The surface we are looking at belongs to an ArpU family transcriptional regulator from Lactobacillales. A 65-residue minibinder covers several of its helices and a neighbouring loop, where nonpolar side chains lie among polar and charged ones. Nothing here is measured: every structure and every effect is a computed prediction.

Here is the target: MMALFPEIDKDKTKKRVRELLSCYRTMVRIADEECIPKVTATYSFELKSFTGTVSRATENAVVRKVTAENELKKICAAMNKLNAYDRQLIHDKYMDNRELTDTAIYLNYNLSSSSFYRELDKSMIKFAEAYENGRLLIEK

And here is the starting binder, our first lead: MDWSKVWYKYSSEELEKIIKEEVKEKFGGDYNKFIEFLKSEWRKRPSSGILQLIFLTIDYAEKNQ

Co-folded model of the target and the binder:
Amino acid sequence: MMALFPEIDKDKTKKRVRELLSCYRTMVRIADEECIPKVTATYSFELKSFTGTVSRATENAVVRKVTAENELKKICAAMNKLNAYDRQLIHDKYMDNRELTDTAIYLNYNLSSSSFYRELDKSMIKFAEAYENGRLLIEK
Amino acid sequence: MDWSKVWYKYSSEELEKIIKEEVKEKFGGDYNKFIEFLKSEWRKRPSSGILQLIFLTIDYAEKNQ
């Protein structure tokens, strides 16, 4: 392996992926569809309602919405680098509005529990490689 | 087409082609109109699949401007 691709700590990397993706549904609720940007606007949620005097609660709400929207954009970009199967696994576990149990998910795939977790683990490592040019990867 | 299922049925290359053709054929080449259509669909029946298509379409539109 070239020096640019050091050995990865898969367990720590998966933990970081899990921590991020566990927040996905919360980020969607904070961002909601009105916060999702249009093509020509890179900061359509910022400062448009800003006056010279703004409450701390109003500033915090704006920052939370922009932060959630930016993070969702990064997650989407990473997911779109994955093949359809990996996207479907991660989606069903972390993103699906139904919030199915793991048992319900792997039964829908006709997989054993062990096969499901093995396949999901592989998909999460690929996600970590794809997210922000490997930003989630942890070296040994 | 059931847009809630498109995002994870197809490869990224196939998704780009599908979105470009839909925008061209039904939205006059206007990606913002397609994005608003997807937002309307999401309001009717929220799904992550549609939300991901919205962000993906934004990325494609920005690349093709």
């Amino acid at each position: 392996m070239m020096a640019l691709f050091p050995e990865i700590d898969k367990d720590k990397t998966k933990k970081r992926v899990r921590e991020l993706l566990s927040c996905y549904r919360t980020m969607v609720r904070i961002a909601d569809e009105e916060c999702i940007p249009k093509v020509t606007a890179t900061y359509s949620f910022e400062l448009k309602s800003f006056t010279g005097t703004v409450s701390r609660a109003t500033e915090n709400a704006v920052v939370r919405k922009v932060t959630a929207e930016n993070e969702l954009k990064k997650i989407c970009a990473a997911m779109n680098k994955l093949n359809a199967y990996d996207r479907q696994l991660i989606h069903d576990k972390y993103m699906d509005n139904r919030e199915l149990t793991d048992t319900a998910i792997y039964l829908n795939y006709n997989l054993s529990s062990s096969s499901f977790y093995r396949e999901l683990d592989k998909s999460m490592i690929k996600f970590a490689e794809a997210y922000e040019n490997g930003r989630l990867l942890i070296e040994k | 087409m059931d847009w809630s299922k498109v995002w994870y049925k197809y490869s990224s290359e196939e998704l780009e082609k599908i979105i470009k053709e839909e925008v061209k054929e039904k939205f006059g080449g206007d990606y913002n109109k397609f994005i608003e259509f997807l937002k309307s669909e999401w309001r009717k029946r929220p799904s992550s699949g549609i939300l991901q298509l919205i962000f993906l379409t934004i990325d494609y539109a920005e690349k093709n401007q």

Each trial makes substitutions in the current lead, which is replaced only when a variant improves on it.

## Trial 1

We begin with W7F+Q52N+F55E. In binder helix 1, W7 lies against target M79, R87 and H91. In helix 4, Q52 hydrogen-bonds to target Y24, and F55 rests on target P37, L72, K73 and C76.

Against the current lead, the combination lowers predicted affinity. No reliable binding pose emerges. A charge replacing a well-packed ring is a plausible cause, though the three changes cannot be separated.

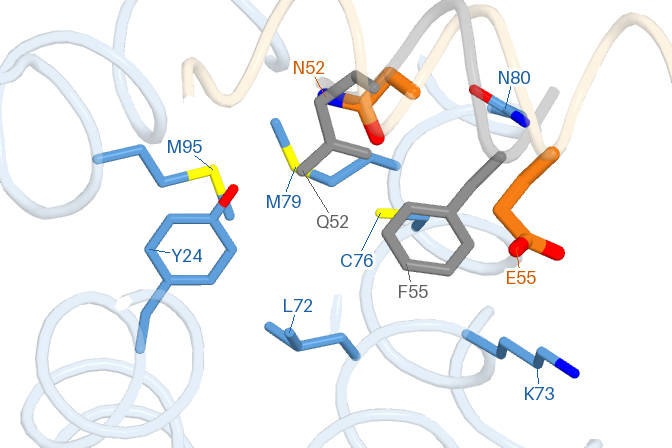
F55E and Q52N near target Y24, K73 and C76, with old side chains gray, new ones orange and target residues blue. Each close-up shows one of several predicted models, with close polar atoms joined by dashes; the discussion ignores those that don't recur across predictions.

## Trial 2

L15R changes a helix 2 leucine that only grazes target R87.

The binder's modelled hold loosens, and its placement becomes uncertain. Perhaps the longer, positive side chain sits badly beside the target's arginine.

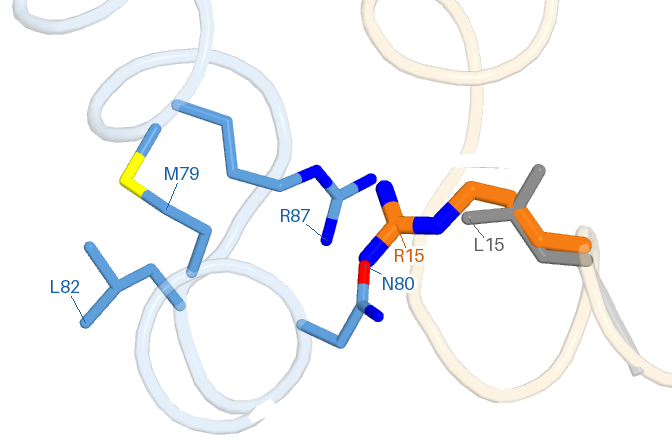
L15R, overlaid on the lead's pose, near target N80 and R87.

## Trial 3

Next comes S12I+Q52A+F55Y. S12, in helix 2, hydrogen-bonds to target R87 and the backbone of target N80. Q52 and F55 both lie on target C76.

Predicted binding is far stronger, and this becomes the current lead. I12 packs against target N80 and R87. A52 still touches target C76, and its backbone hydrogen-bonds to target N80. Y55 keeps a ring on target K73 and C76 while bonding to target E69. Nonpolar packing with a well-placed hydroxyl may explain the gain, but the credit belongs to the set.

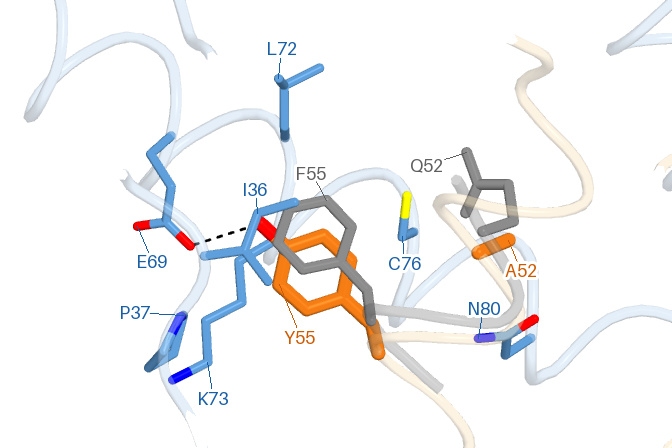
F55Y and Q52A near target E69, K73, C76 and N80.

## Trial 4

Now consider E36Y+W42Y+Y55H. In helix 3, E36 forms a salt bridge with target K38, and W42 lies on target E33 and I36. Y55 bonds to target E69.

The trio sharply lowers predicted affinity, leaving no dependable pose. Losing a charge pair while shrinking two rings may remove too much support.

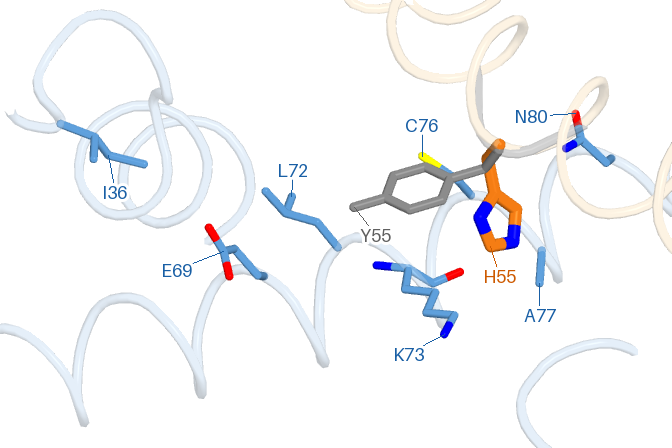
Y55H near target E69, K73 and C76.

## Trial 5

S11D alters the loop before helix 2, where serine brushes target R87.

The computed hold loosens greatly. D11 does hydrogen-bond to the backbone of target A84, so the contacts leave this loss unexplained.

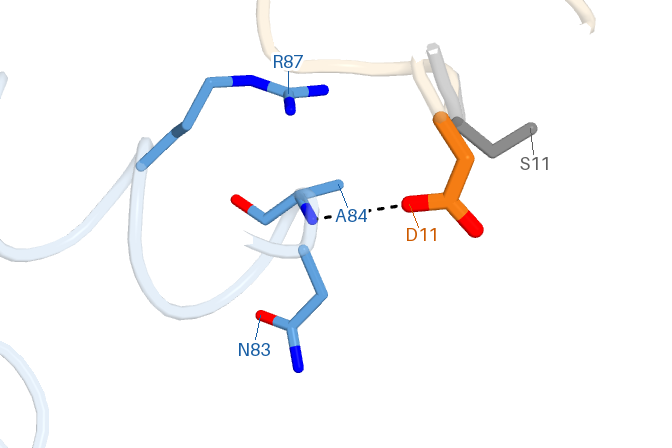
S11D near target N83, A84 and R87.

## Trial 6

Here we have K9R+I12N+R43L. K9, in helix 1, skims target A84, I12 rests on target N80 and R87, and R43, in helix 3, makes a salt bridge with target E33.

Binding is predicted to be far weaker. N12 hydrogen-bonds to target R87 and the N80 backbone, but R9 and L43 find no stable partners. The binder shifts, and helix 3 loses packing on target I36 and V39. The missing salt bridge may have anchored that side.

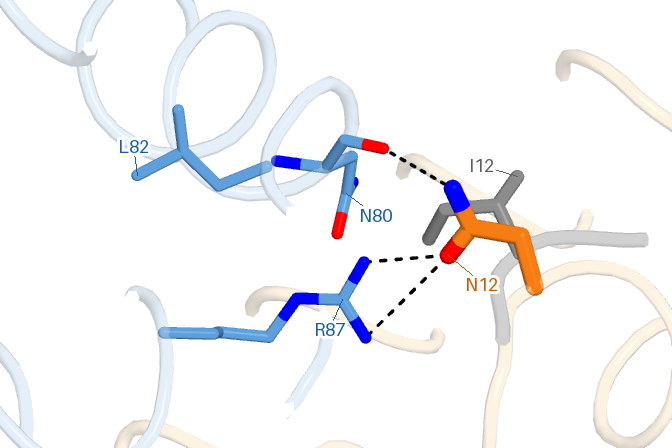
I12N near target N80, L82 and R87.

## Trial 7

Take W42Y+S48P+E62K. W42 covers target E33 and I36. In helix 4, S48 hydrogen-bonds to target Y24 and the M95 backbone, while E62 hardly reaches target V39.

These changes greatly reduce expected affinity. Y42 retains only target E33, and K62 has no lasting contact. P48 packs against target Y24, H91 and M95, but proline cannot supply serine's hydroxyl bonds, which may contribute.

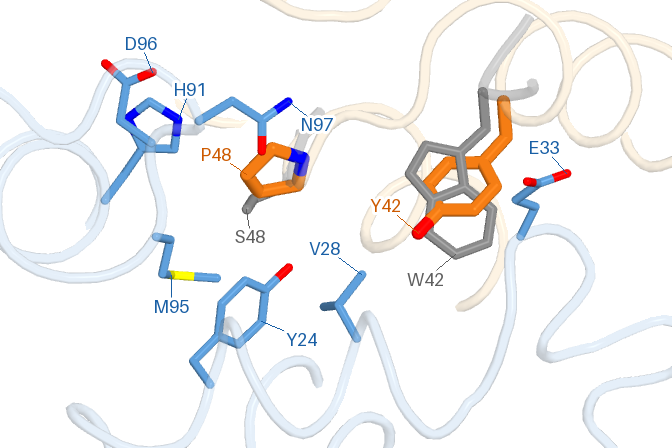
S48P and W42Y near target Y24, E33, H91 and M95.

## Trial 8

W42Y on its own replaces the indole lying over target E33 and I36.

The predicted hold loosens. Y42 merely brushes target V28, and binder N32, K39 and I58 lose packing on the target loop from I36 to V39. Tryptophan's breadth probably helps seat this region. The previous trial's steeper loss suggests that its other changes added a cost.

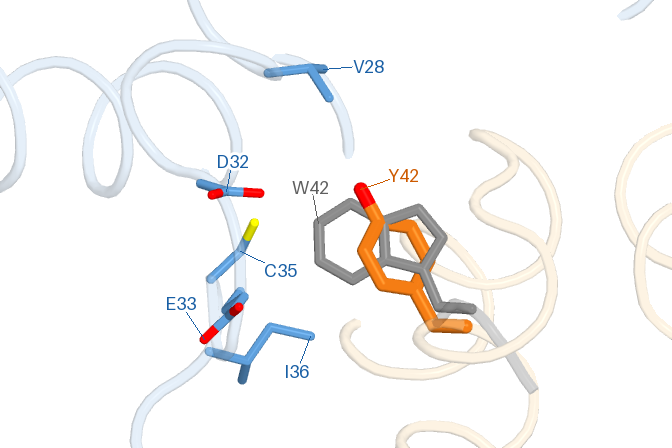
W42Y near target V28, E33 and I36.

## Trial 9

We turn to K39E+S47A+L51E. K39, in helix 3, hydrogen-bonds to the backbone of target I36. Loop residue S47 grazes target N97, and L51, in helix 4, packs on target I36 and C76.

Modelled binding is much weaker, with no convincing pose. Glutamate at 51 would bring charge into a nonpolar patch, and at 39 it cannot donate lysine's hydrogen bond. Either could matter.

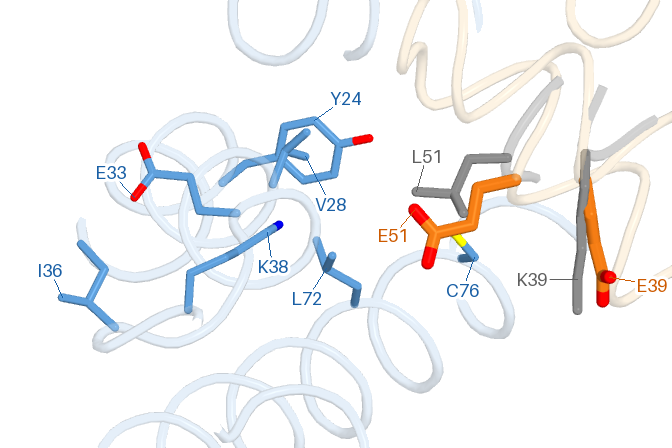
L51E and K39E near target I36, K38 and C76.

## Trial 10

In L15R+E36D+I58T, the original L15 is just within reach of target R87, E36 pairs with target K38, and I58, in helix 4, sits on target P37.

Predicted affinity falls steeply, and the pose is unresolved. L15R was already unfavorable alone. A shorter acid and a more polar neighbour for the target's proline may compound it.

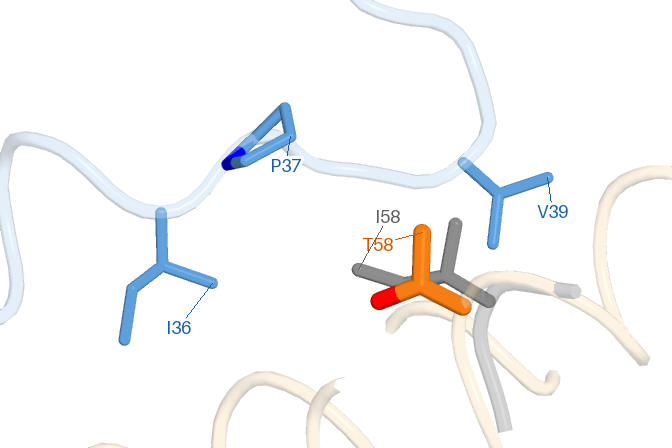
I58T, overlaid on the lead's pose, near target I36, P37 and V39.

## Trial 11

Next is Y8V+K39E+Y55H. Y8, in helix 1, packs against and hydrogen-bonds to target H91. K39 holds the backbone of target I36, and Y55 reaches target E69.

The modelled hold loosens markedly, without a trustworthy pose. Disturbing three separate hydrogen-bonding sites together is a likely reason.

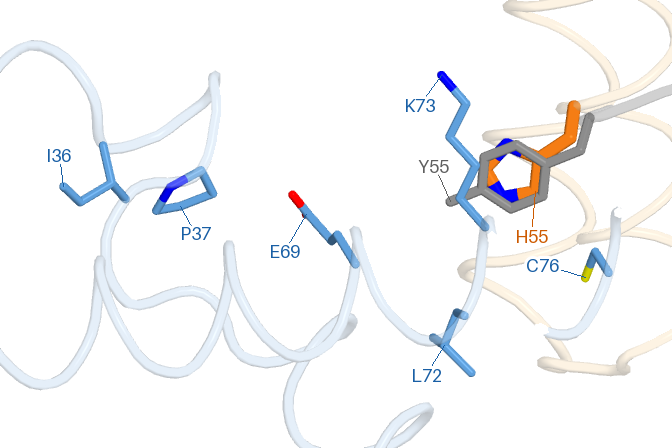
Y55H near target P37, E69, K73 and C76.

## Trial 12

L15Y returns to the leucine at the fringe of target R87.

Computed binding is far weaker. Y15 gains a hydrogen bond to target R87, yet binder I12, W42 and S48 lose packing on target N80, I36 and Y24, respectively. Like arginine, tyrosine may be too long here, disturbing the fit elsewhere.

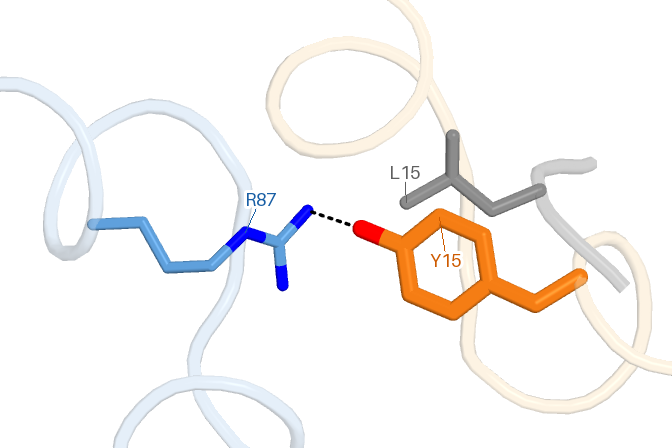
L15Y beside target R87.

## Trial 13

W7Y changes the tryptophan that packs on target M79, R87 and H91, bonds to target N80, and engages target R87 through its backbone.

This raises predicted affinity, giving a new current lead. Y7 keeps both hydrogen bonds, though it packs only on target R87. Binder Y8 now also packs there, W42 reaches target V28, and S48 trades its bonds to target Y24 and M95 for one to H91. The smaller ring may let its neighbours settle while still donating a hydrogen bond.

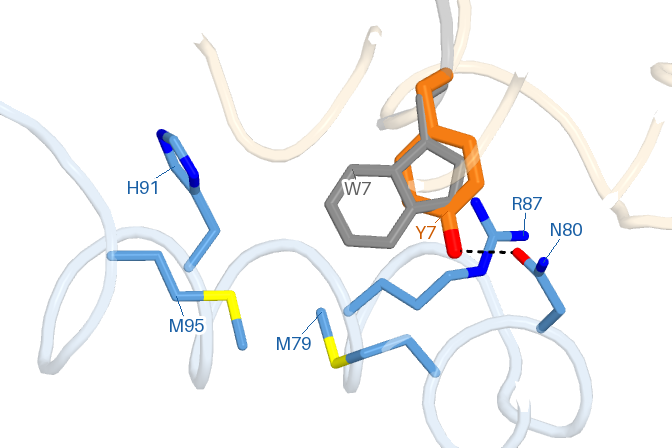
W7Y near target M79, N80, R87 and H91.

## Trial 14

Now try Y8H+L56V+Q65R. Y8 lies across target R87, Q88 and H91. L56, in helix 4, rests on target N80, and terminal Q65 brushes target V39.

The expected hold is much looser, and no clear pose forms. Smaller side chains at 8 and 56 may leave gaps against the target.

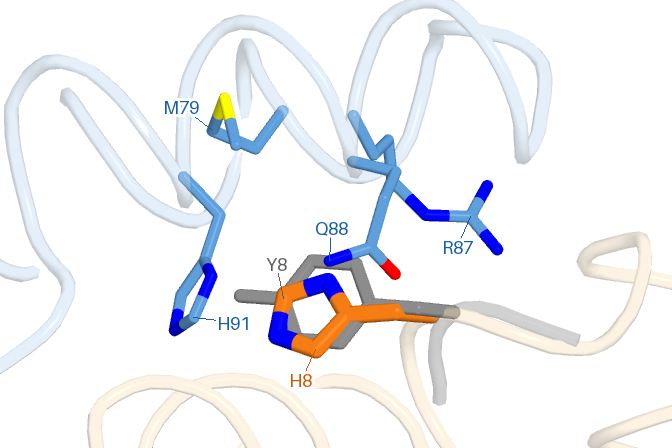
Y8H near target R87, Q88 and H91.

## Trial 15

With L15F+W42M+A52K, we change the leucine bordering target R87, the tryptophan spanning target V28, E33 and I36, and the alanine against target C76.

Predicted binding is far weaker, with no settled placement. Lysine may crowd alanine's site, but enlarging 15 and shrinking 42 also echo earlier losses.

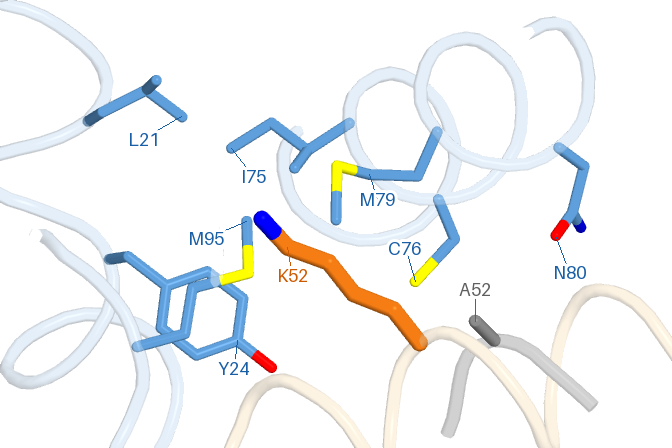
A52K, overlaid on the lead's pose, near target Y24, C76 and N80.

## Trial 16

Consider Y7E+R43N+E62M. Y7 engages target N80 and R87, R43 pairs with target E33, and E62 skims target V39.

The set strongly lowers computed affinity and yields no credible pose. Losing an aromatic contact and a salt bridge together could account for it.

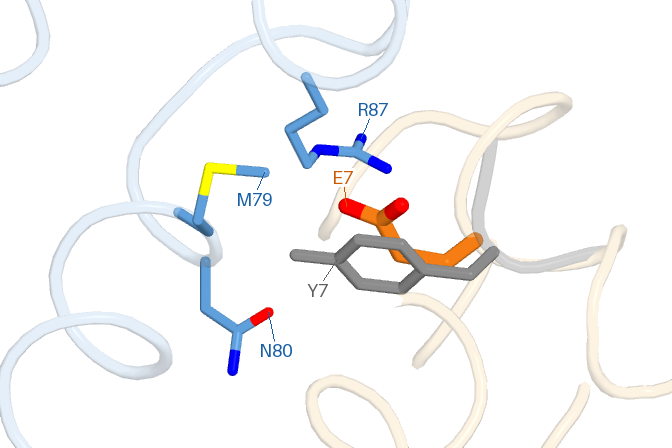
Y7E, overlaid on the lead's pose, near target M79, N80 and R87.

## Trial 17

Here is I12Y+Y55E+E62W. I12 packs on target N80 and R87, Y55 lies over target P37, K73 and C76 while bonding to E69, and E62 is peripheral.

The predicted hold loosens greatly, and the binder's position is uncertain. Glutamate at 55 would forfeit ring packing and approach the like-charged target E69, although the two bulky additions may also interfere.

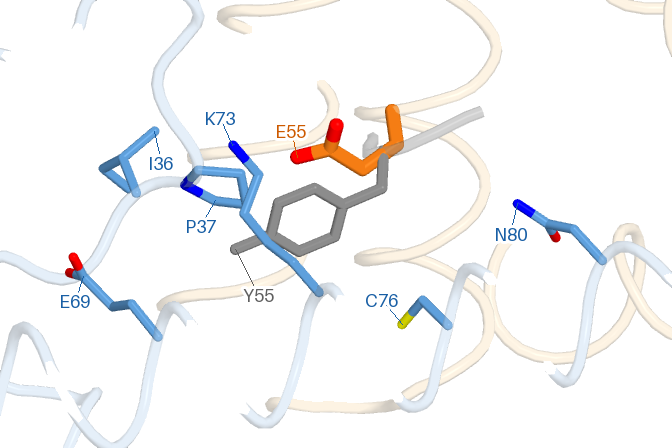
Y55E near target P37, E69, K73 and C76.

## Trial 18

Y8E+L56H+E62F replaces the tyrosine on target R87, Q88 and H91, the leucine on target N80, and the glutamate grazing target V39.

Modelled binding is much weaker, again without a reliable pose. Polar replacements at 8 and 56 may sacrifice useful packing, though neither is tested alone.

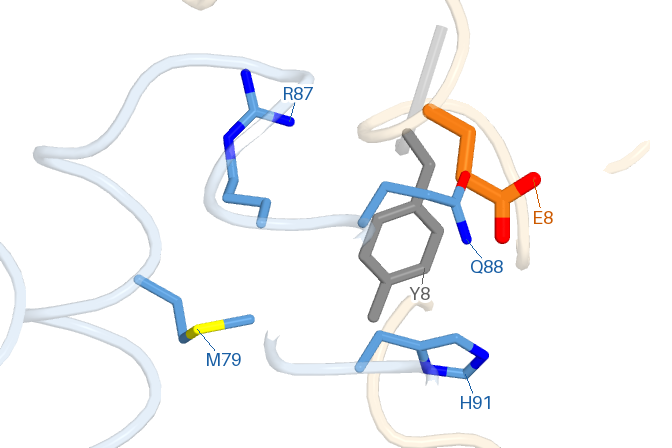
Y8E, overlaid on the lead's pose, near target R87, Q88 and H91.

## What the target wants

The best design comes from trial 13 and carries W7Y+S12I+Q52A+F55Y. It is predicted to bind far better than the start, with a confidently modelled interface.

Its sequence is: MDWSKVYYKYSIEELEKIIKEEVKEKFGGDYNKFIEFLKSEWRKRPSSGILALIYLTIDYAEKNQ

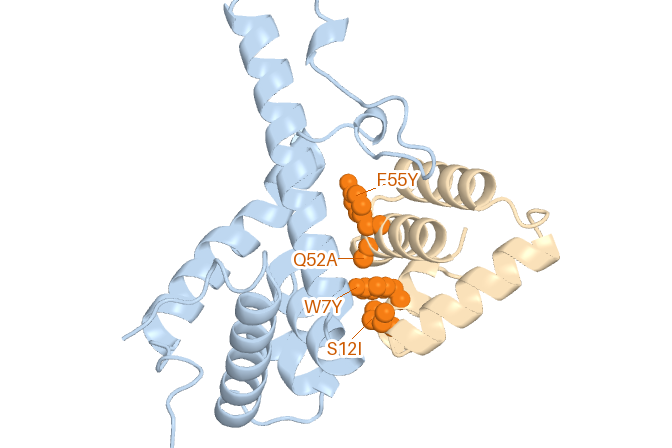
The final complex, with the target pale blue, the binder pale orange and side chains that differ from the start as orange spheres.

Around target N80, R87 and H91, the predictions favor tyrosines at binder positions 7 and 8 and isoleucine at 12. Over target C76, they favor nonpolar L51, small A52 and Y55, whose hydroxyl reaches target E69, with L56 alongside on target N80. Near target E33 and the I36 to V39 loop, they favor broad W42, positive K39 and R43, and nonpolar I58. Only the preferences for Y7 and W42 rest on single substitutions; the others are inferred from combinations and contacts.

The predictions argue against acids at packed positions, smaller side chains at 42, larger ones at 15 and aspartate at 11. They also caution against chasing an extra hydrogen bond, since a variant can gain one and still be expected to bind much more weakly.